The target was a DUF1036 domain-containing protein from the Bacillus cereus group.

Target sequence: MSLQVKNDSGRTVWVAIAFEEPNCSGTRWRKEGWWKIGPRETKTVFGGSTQNRGFRVFAIDERNENYTQGTFFTDLPNDAFSRCWDERGGQNYGMFGFYSTKKNHIHSVYI

Starting minibinder sequence: LSAAELRELVENGDYERAGRGRSPEELARVFYIIQNSPDLQDRPDPAFLDLVRLVQRALSSPENRRAFRELRRRNGEAYERYFSR

Folding the sequences together gives this model.
Amino acid sequence: MSLQVKNDSGRTVWVAIAFEEPNCSGTRWRKEGWWKIGPRETKTVFGGSTQNRGFRVFAIDERNENYTQGTFFTDLPNDAFSRCWDERGGQNYGMFGFYSTKKNHIHSVYI
Amino acid sequence: LSAAELRELVENGDYERAGRGRSPEELARVFYIIQNSPDLQDRPDPAFLDLVRLVQRALSSPENRRAFRELRRRNGEAYERYFSR
Repeated sequence: MSLQVKNDSGRTVWVAIAFEEPNCSGTRWRKEGWWKIGPRETKTVFGGSTQNRGFRVFAIDERNENYTQGTFFTDLPNDAFSRCWDERGGQNYGMFGFYSTKKNHIHSVYI
Repeated sequence: LSAAELRELVENGDYERAGRGRSPEELARVFYIIQNSPDLQDRPDPAFLDLVRLVQRALSSPENRRAFRELRRRNGEAYERYFSR
């Protein structure tokens, strides 16, 4: 059981994800990056059931072009991270939210 | 184990040994390694999924948070992520 992200493009992308995390204060969401996904590759980014869960995703390519348009704004730092949603630092980006009804979910990012 | 030894375990598919008995610093290195390595299987090995879960649980643990707070991308692959500036 997992969340996977498929890079449906010809470029390398860097993906941040977010998921509900009861141990985080405030919004109770955790954000994690950066998952490097080569052209046309699929990467496991969350190692659990996706059933009846919301997620957020942000993808940016090697030319700094944003592959997602989302409404969940948060700061994303340059370096690898795992943080609670409300932690400041980095550039502010809008992450795309989605909901999964399946135990395994593949989310595609593309231009 | 060193970063190179942890990378070798992951690359050789020895996911159980990559995760078993590791310190918070070692799990931070495993996290970086799996983020930057391709998935080696069309259907993820259950042991790999267990490793991902182990690392993600450790990342959210308050006891381990300092070890993970300022994770940095390692430049051992000669590629820079374009996200910075």

Nothing was measured at the bench: all structures and changes in binding were computed predictions.

## Mutant 1: R69N/R73N

With R69N/R73N in helix 5, the binder was predicted to bind more tightly than the starting design. Neither arginine had made a steady target contact. Asn69 hydrogen-bonded to the backbone of target Ser82, while Asn73 only grazed target Asp79. Binder Gln56 and Leu59 also gained backbone hydrogen bonds to target Arg30, although binder Arg53 lost its bond to target Gly47. A short amide may have suited the Ser82 backbone, but neither substitution was tested alone. This mutant became the parent sequence.

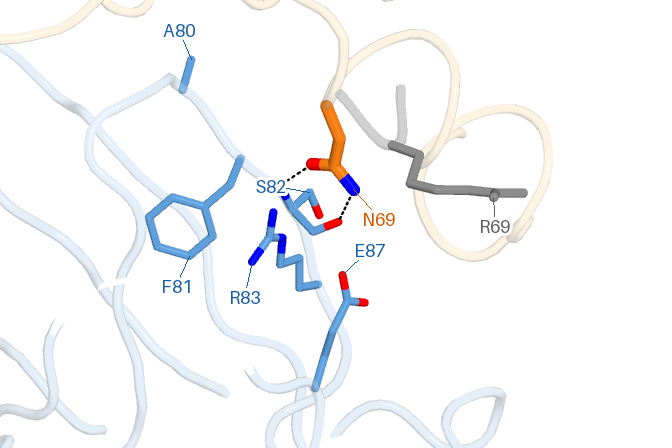
R69N near target Phe81, Ser82 and Arg83, with the old side chain gray, the new one orange and target residues blue. Dashes in these pictures mark polar contacts in a single prediction; only those that persist from model to model count as bonds in the text.

## Mutant 2: Q35E

The helix 3 substitution Q35E gave a mutant predicted to bind far more weakly than the parent sequence. Binder Gln35 had lain against target Trp34 and Trp35, hydrogen-bonded to the Gly33 backbone, and used its own backbone to bond with target Lys36 and Lys43. The mutant could not be placed reliably. Glutamate has nearly the same shape but adds a charge and lacks the amide's hydrogen-bond donor, either of which may have mattered.

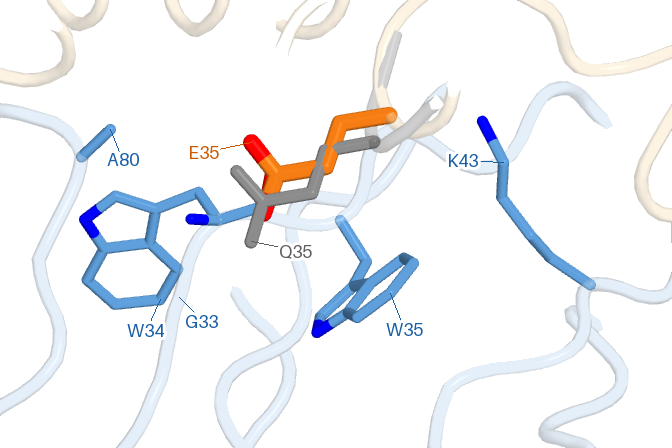
Q35E laid onto the parent pose, beside target Gly33, Trp34 and Trp35.

## Mutant 3: R29W

The R29W mutant, also altered in helix 3, was predicted to bind more tightly. Neither arginine nor tryptophan touched the target steadily, so direct contacts did not explain the gain. Elsewhere, binder Arg72 formed a salt bridge with target Asp79, suggesting an indirect effect. R29W was carried into the parent sequence.

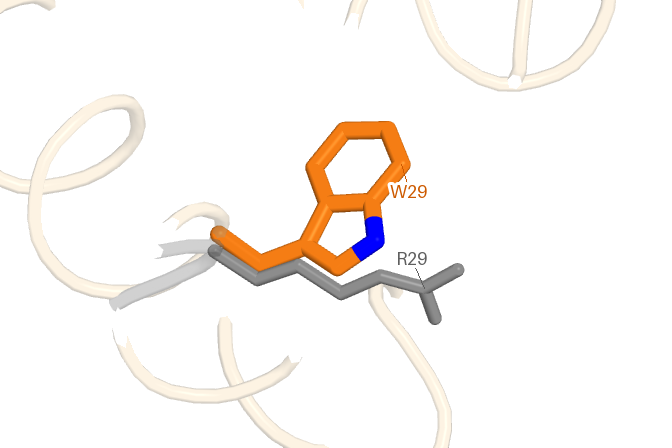
R29W, with no target residue close enough to be drawn.

## Mutant 4: I34M/F68L

Pairing substitutions in helices 3 and 5, I34M/F68L was predicted to bind much more weakly. Binder Ile34 had only brushed target Trp35 and Lys43, whereas Phe68 had rested against target Ala80, Phe81 and Ser82. No dependable complex emerged. Leucine may have covered that stretch less well than an aromatic ring, but the methionine could also have been responsible.

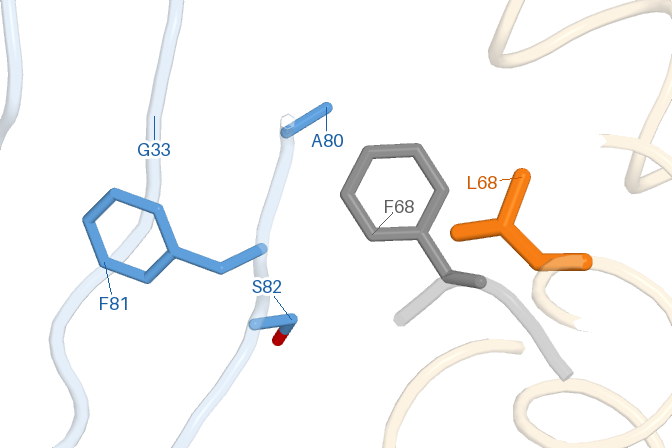
F68L beside target Gly33, Ala80, Phe81 and Ser82.

## Mutant 5: P44Q/N69I

For P44Q/N69I, the prediction was far weaker binding. In a binder loop, Pro44 had lightly touched target Gln4 and Thr44, and Gln44 reached only the former. In helix 5, Ile69 skimmed target Ala80 and Phe81 but could not replace the asparagine's hydrogen bond to Ser82. Packing was also lost between binder Phe31 and target Glu32, and between binder Phe68 and target Ser82. The missing hydrogen bond was a plausible cause, though not an isolated one.

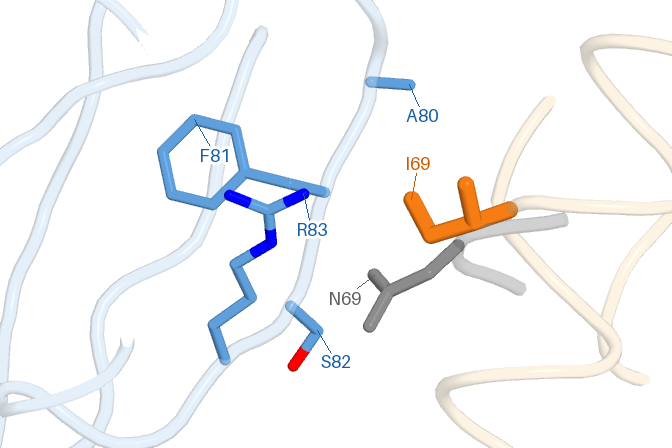
N69I alongside target Ala80, Phe81, Ser82 and Arg83.

## Mutant 6: L59T

After L59T in helix 4, the binder was predicted to bind far more weakly. Leu59 had hydrogen-bonded to target Arg30 through its backbone, which threonine could in principle also do, yet the mutant's position on the target was uncertain. The smaller, beta-branched side chain may have disturbed the helix or its packing.

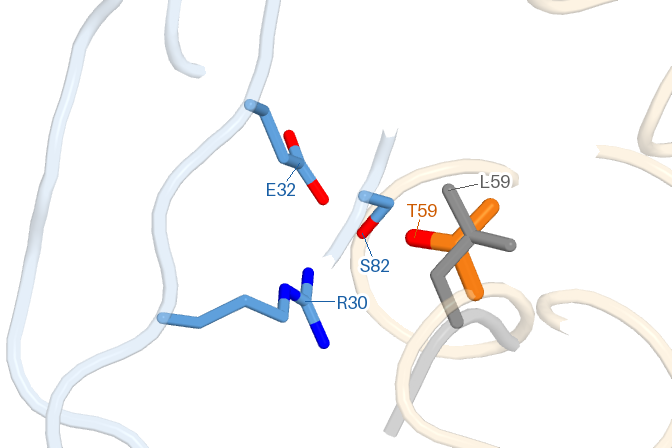
L59T overlaid on the parent pose, near target Arg30, Glu32 and Ser82.

## Mutant 7: D39R

D39R reversed a charge in the loop after helix 3, and the mutant was predicted to bind more tightly. Asp39 had contacted target Ile37, hydrogen-bonded to the Gly38 backbone and formed a salt bridge with Lys43, but it had also sat against the like-charged target Glu41. Arg39 made no lasting contact. Instead, binder Ser60 gained a hydrogen bond to target Arg30, binder Tyr79 gained one to the target Ala80 backbone, and binder Arg85 settled against target Trp14. Relief of repulsion may have let the binder seat better overall. D39R joined the parent sequence.

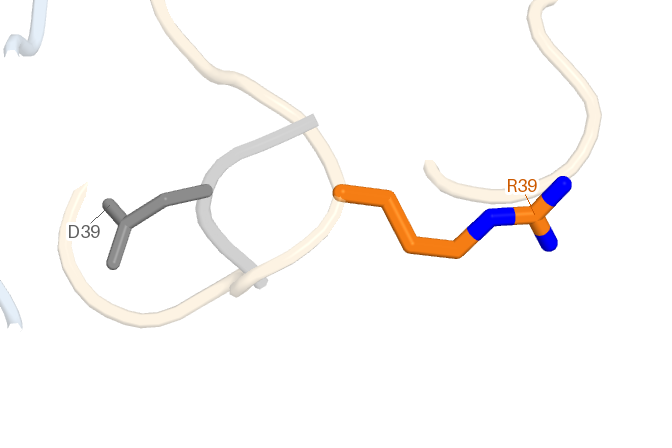
D39R, with the old binder laid onto the new pose and no target residue near enough to draw.

## Mutant 8: Q35Y/D42H

The double mutant Q35Y/D42H was predicted to bind much more weakly. No reliable arrangement of the two proteins was found. Tyrosine put a bulky ring where binder Gln35 had bonded to target Gly33. In the following loop, Asp42 had paired backbone to backbone with target Thr42. The Q35E result cast suspicion on position 35, although histidine's share remained unknown.

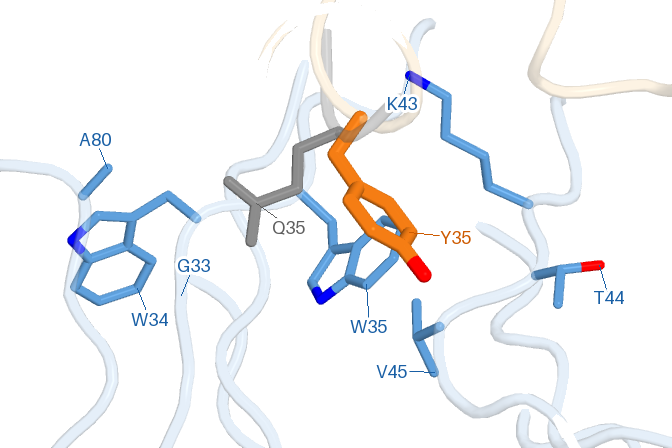
Q35Y placed on the parent pose, among target Gly33, Trp34, Trp35 and Lys43.

## Mutant 9: L40S

Changing the same loop with L40S made predicted binding far weaker. Binder Leu40 had no steady target contact and the mutant had no trustworthy placement, so the contacts left this unexplained. The leucine may have helped to hold the loop in shape.

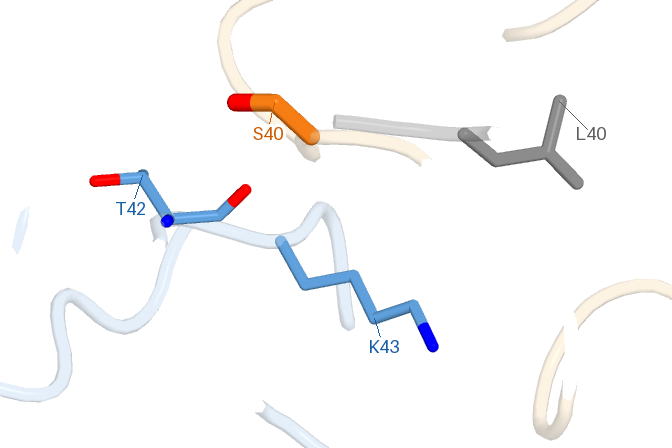
L40S superimposed on the parent pose, near target Thr42 and Lys43.

## Mutant 10: Q35A

Q35A trimmed the helix 3 glutamine to a methyl side chain, and the binder was predicted to bind far more weakly. The complex could not be modelled with confidence. Alanine could neither supply the side-chain bond to target Gly33 nor offer much surface to target Trp34 and Trp35. Added charge or bulk was thus not needed for a loss here, which pointed to the value of glutamine's own contacts.

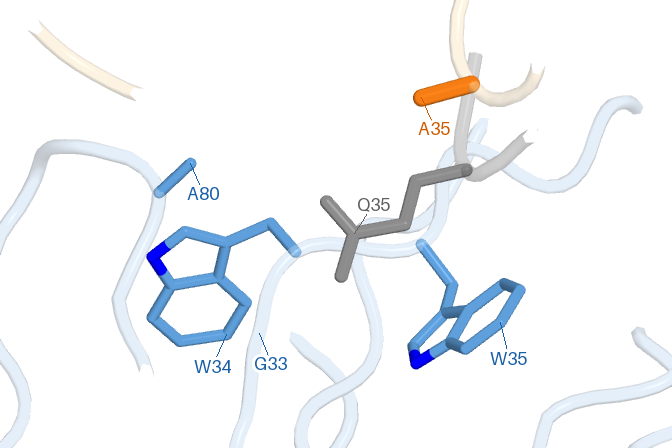
Q35A laid onto the parent pose, next to target Gly33, Trp34 and Trp35.

## Mutant 11: R65E

With R65E in helix 5, the mutant was predicted to bind much more weakly. Binder Arg65 had leaned on target Ser82 while lying near the positive target Arg30. Glutamate might have turned that repulsion into attraction, but no convincing bound structure resulted. Arginine's long side chain, or its charge interactions within the binder, perhaps outweighed the repulsion.

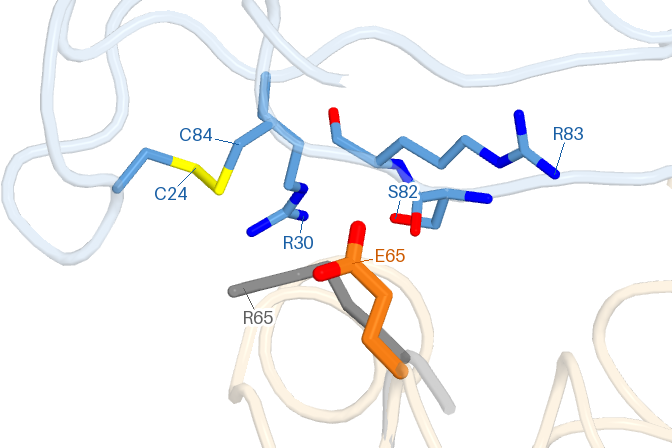
R65E on the parent pose, with target Arg30, Ser82 and Arg83.

## Mutant 12: R53K/S60T

Two conservative helix 4 substitutions, R53K/S60T, produced far weaker predicted binding. Lys53 lay against target Gly47 as arginine had. Thr60 touched target Asn23 instead of making serine's hydrogen bonds to target Glu21 and Arg30, and binder Arg85 lost contact with target Trp34. The contacts pointed toward position 60, where an extra methyl group may have misaligned the hydroxyl, but the substitutions were not separated.

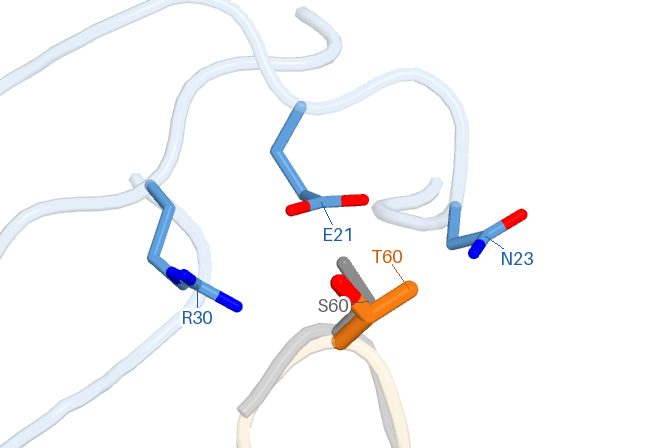
S60T beside target Glu21, Asn23 and Arg30.

## Mutant 13: N36D

The N36D mutant, changed at the end of helix 3, was predicted to bind far more weakly. Binder Asn36 had made only glancing contacts with target Trp14, Trp34, Lys36 and Lys43. Despite the nearby lysines, the aspartate version found no well-defined position. Such light contacts did not readily explain so large a loss.

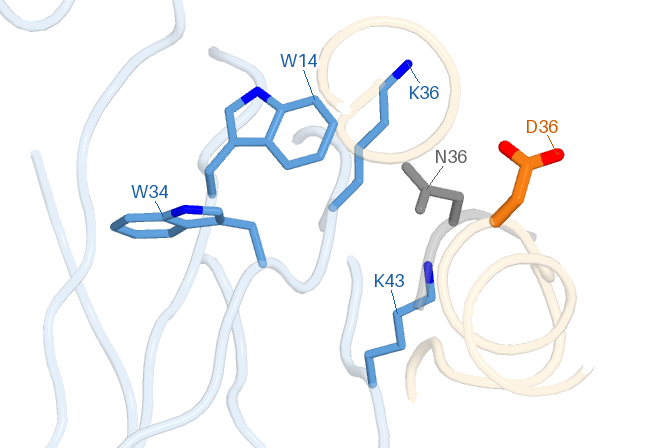
N36D overlaid on the parent pose, among target Trp14, Trp34, Lys36 and Lys43.

## Mutant 14: L40F/L59F

When L40F/L59F enlarged a loop leucine and a helix 4 leucine, the binder was predicted to bind much more weakly. Of the two, only Leu59 had made a steady contact, its backbone bond to target Arg30, and the mutant's placement was unreliable. Together with L40S and L59T, this suggested that leucine's shape mattered, though either phenylalanine could have caused the loss.

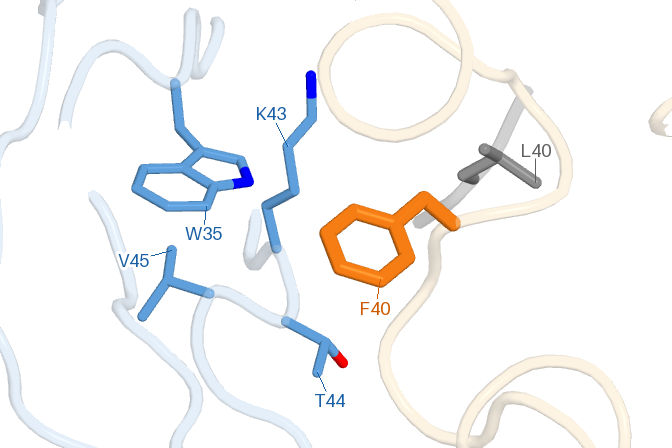
L40F near target Trp35, Lys43, Thr44 and Val45.

## Mutant 15: R53E

R53E reversed a charge in helix 4, and the mutant was predicted to bind about as tightly as the parent sequence. Glu53 kept the contact with target Gly47, and binder Val52 gained one with target Thr44. Lying against this glycine apparently required no particular charge, which made S60T the likelier cause in mutant 12. R53E was not carried forward.

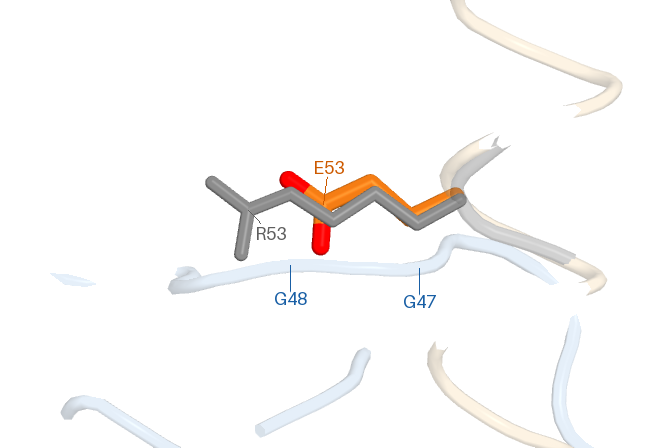
R53E next to target Gly47 and Gly48.

## Mutant 16: D42W/S60K

D42W/S60K was predicted to bind far more weakly than the parent sequence. Binder Asp42 had made the loop's backbone bond to target Thr42, and Ser60 had linked helix 4 to target Glu21 and Arg30. The mutant yielded no credible complex. Tryptophan may have distorted the loop, while lysine brought length and positive charge toward Arg30; their effects could not be told apart.

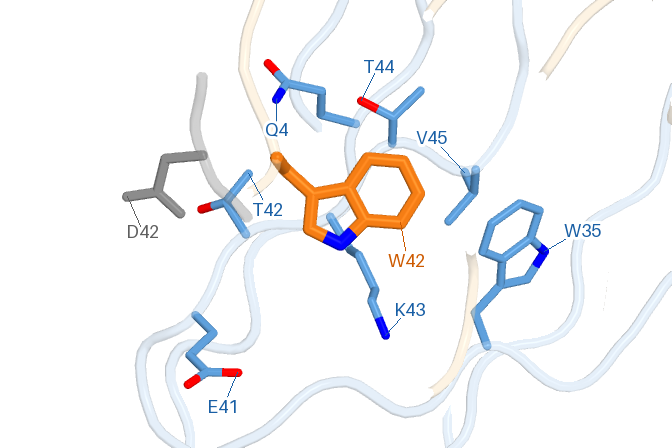
D42W placed on the parent pose, near target Gln4, Glu41, Thr42 and Lys43.

## Mutant 17: Q35L

Carrying Q35L in helix 3, the binder was predicted to bind much more weakly. Leucine offered hydrophobic surface for target Trp34 and Trp35 but no side-chain donor for the Gly33 backbone, and the binding geometry was left uncertain. Taken with glutamate, tyrosine and alanine, this suggested that the site favored a neutral amide with glutamine's reach.

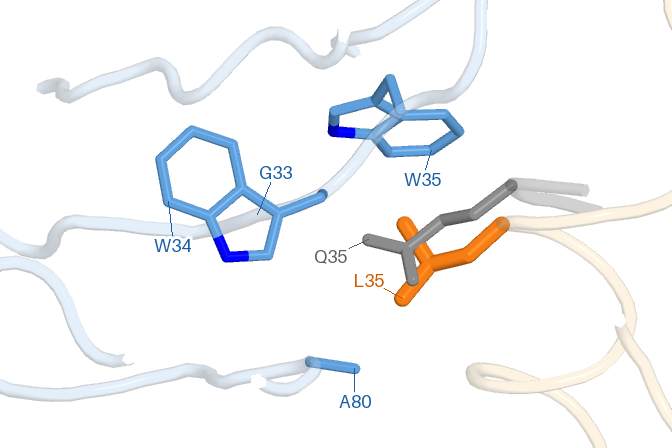
Q35L beside target Gly33, Trp34, Trp35 and Ala80.

## Mutant 18: N36Q/R72Y

N36Q/R72Y, in helices 3 and 5, led to far weaker predicted binding. Gln36 gained a hydrogen bond to the target Trp34 backbone, while Tyr72 stayed against target Asp79 without arginine's salt bridge. Binder Leu40 and Val52 picked up contacts with target Lys43 and Thr44. However, binder Ser60 and Tyr79 lost their hydrogen bonds to target Arg30 and Ala80, and binder Arg85 left target Trp34. The losses apparently outweighed the gains, though neither substitution could be singled out.

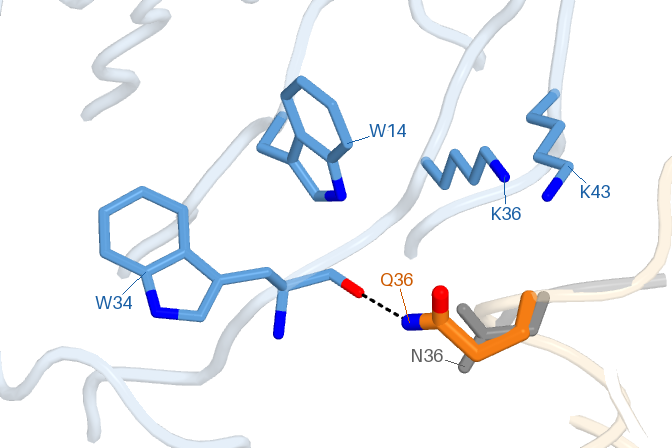
N36Q among target Trp14, Trp34, Lys36 and Lys43.

## Mutant 19: F31M

The helix 3 substitution F31M left predicted binding essentially unchanged. Met31 nestled against target Glu32 and Trp35 as phenylalanine had, suggesting that hydrophobic bulk sufficed without an aromatic ring. The parent sequence was retained.

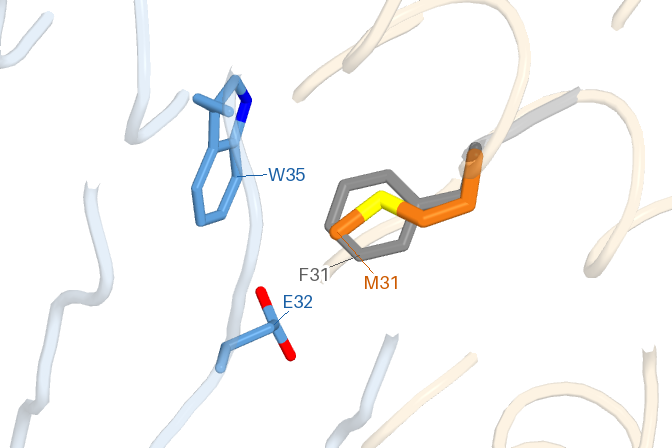
F31M beside target Glu32 and Trp35.

## The resulting design

The best design was mutant 7, which carried R29W/D39R/R69N/R73N. It was predicted to bind far more tightly than the starting design, with a confidently modelled interface.

Final sequence: LSAAELRELVENGDYERAGRGRSPEELAWVFYIIQNSPRLQDRPDPAFLDLVRLVQRALSSPENRRAFNELRNRNGEAYERYFSR

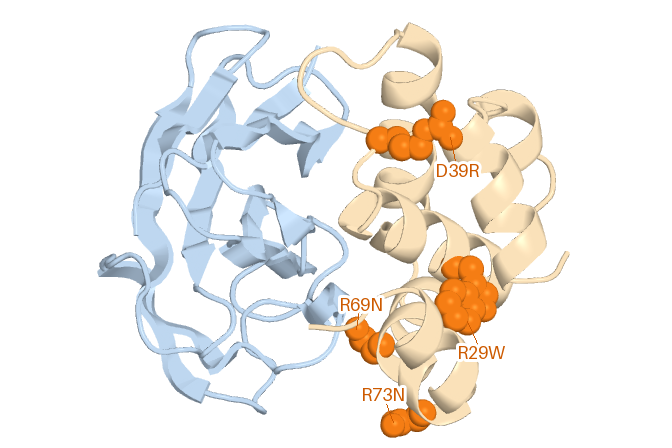
The whole final complex, with the target pale blue, the binder pale orange and side chains that differ from the start as orange spheres.

The predictions favored an interface built around two binder glutamines. Gln35 bonded to the target backbone beside Trp34 and Trp35, and every mutant replacing it fared much worse. Gln56, never varied, bonded to target Arg30, Glu32, Val45 and Gly47. Nearby, binder position 31 accepted either phenylalanine or methionine against target Trp35, and position 53 took either charge.

Around this center, the favored binder had a small hydroxyl side chain at 60 for target Glu21 and Arg30. Along target Asp79 to Ser82, it presented arginine at 65, an aromatic ring at 68, a short amide at 69 and a positive charge at 72. The evidence for positions 60, 68, 69 and 72 came only from double mutants.

The predictions argued against aspartate at binder position 39, beside target Glu41, and against acidic substitutions at binder positions 35, 36 and 65. They also favored keeping binder Trp29, Asn36, Leu40 and Leu59, whose side chains seemed to matter despite little direct contact with the target.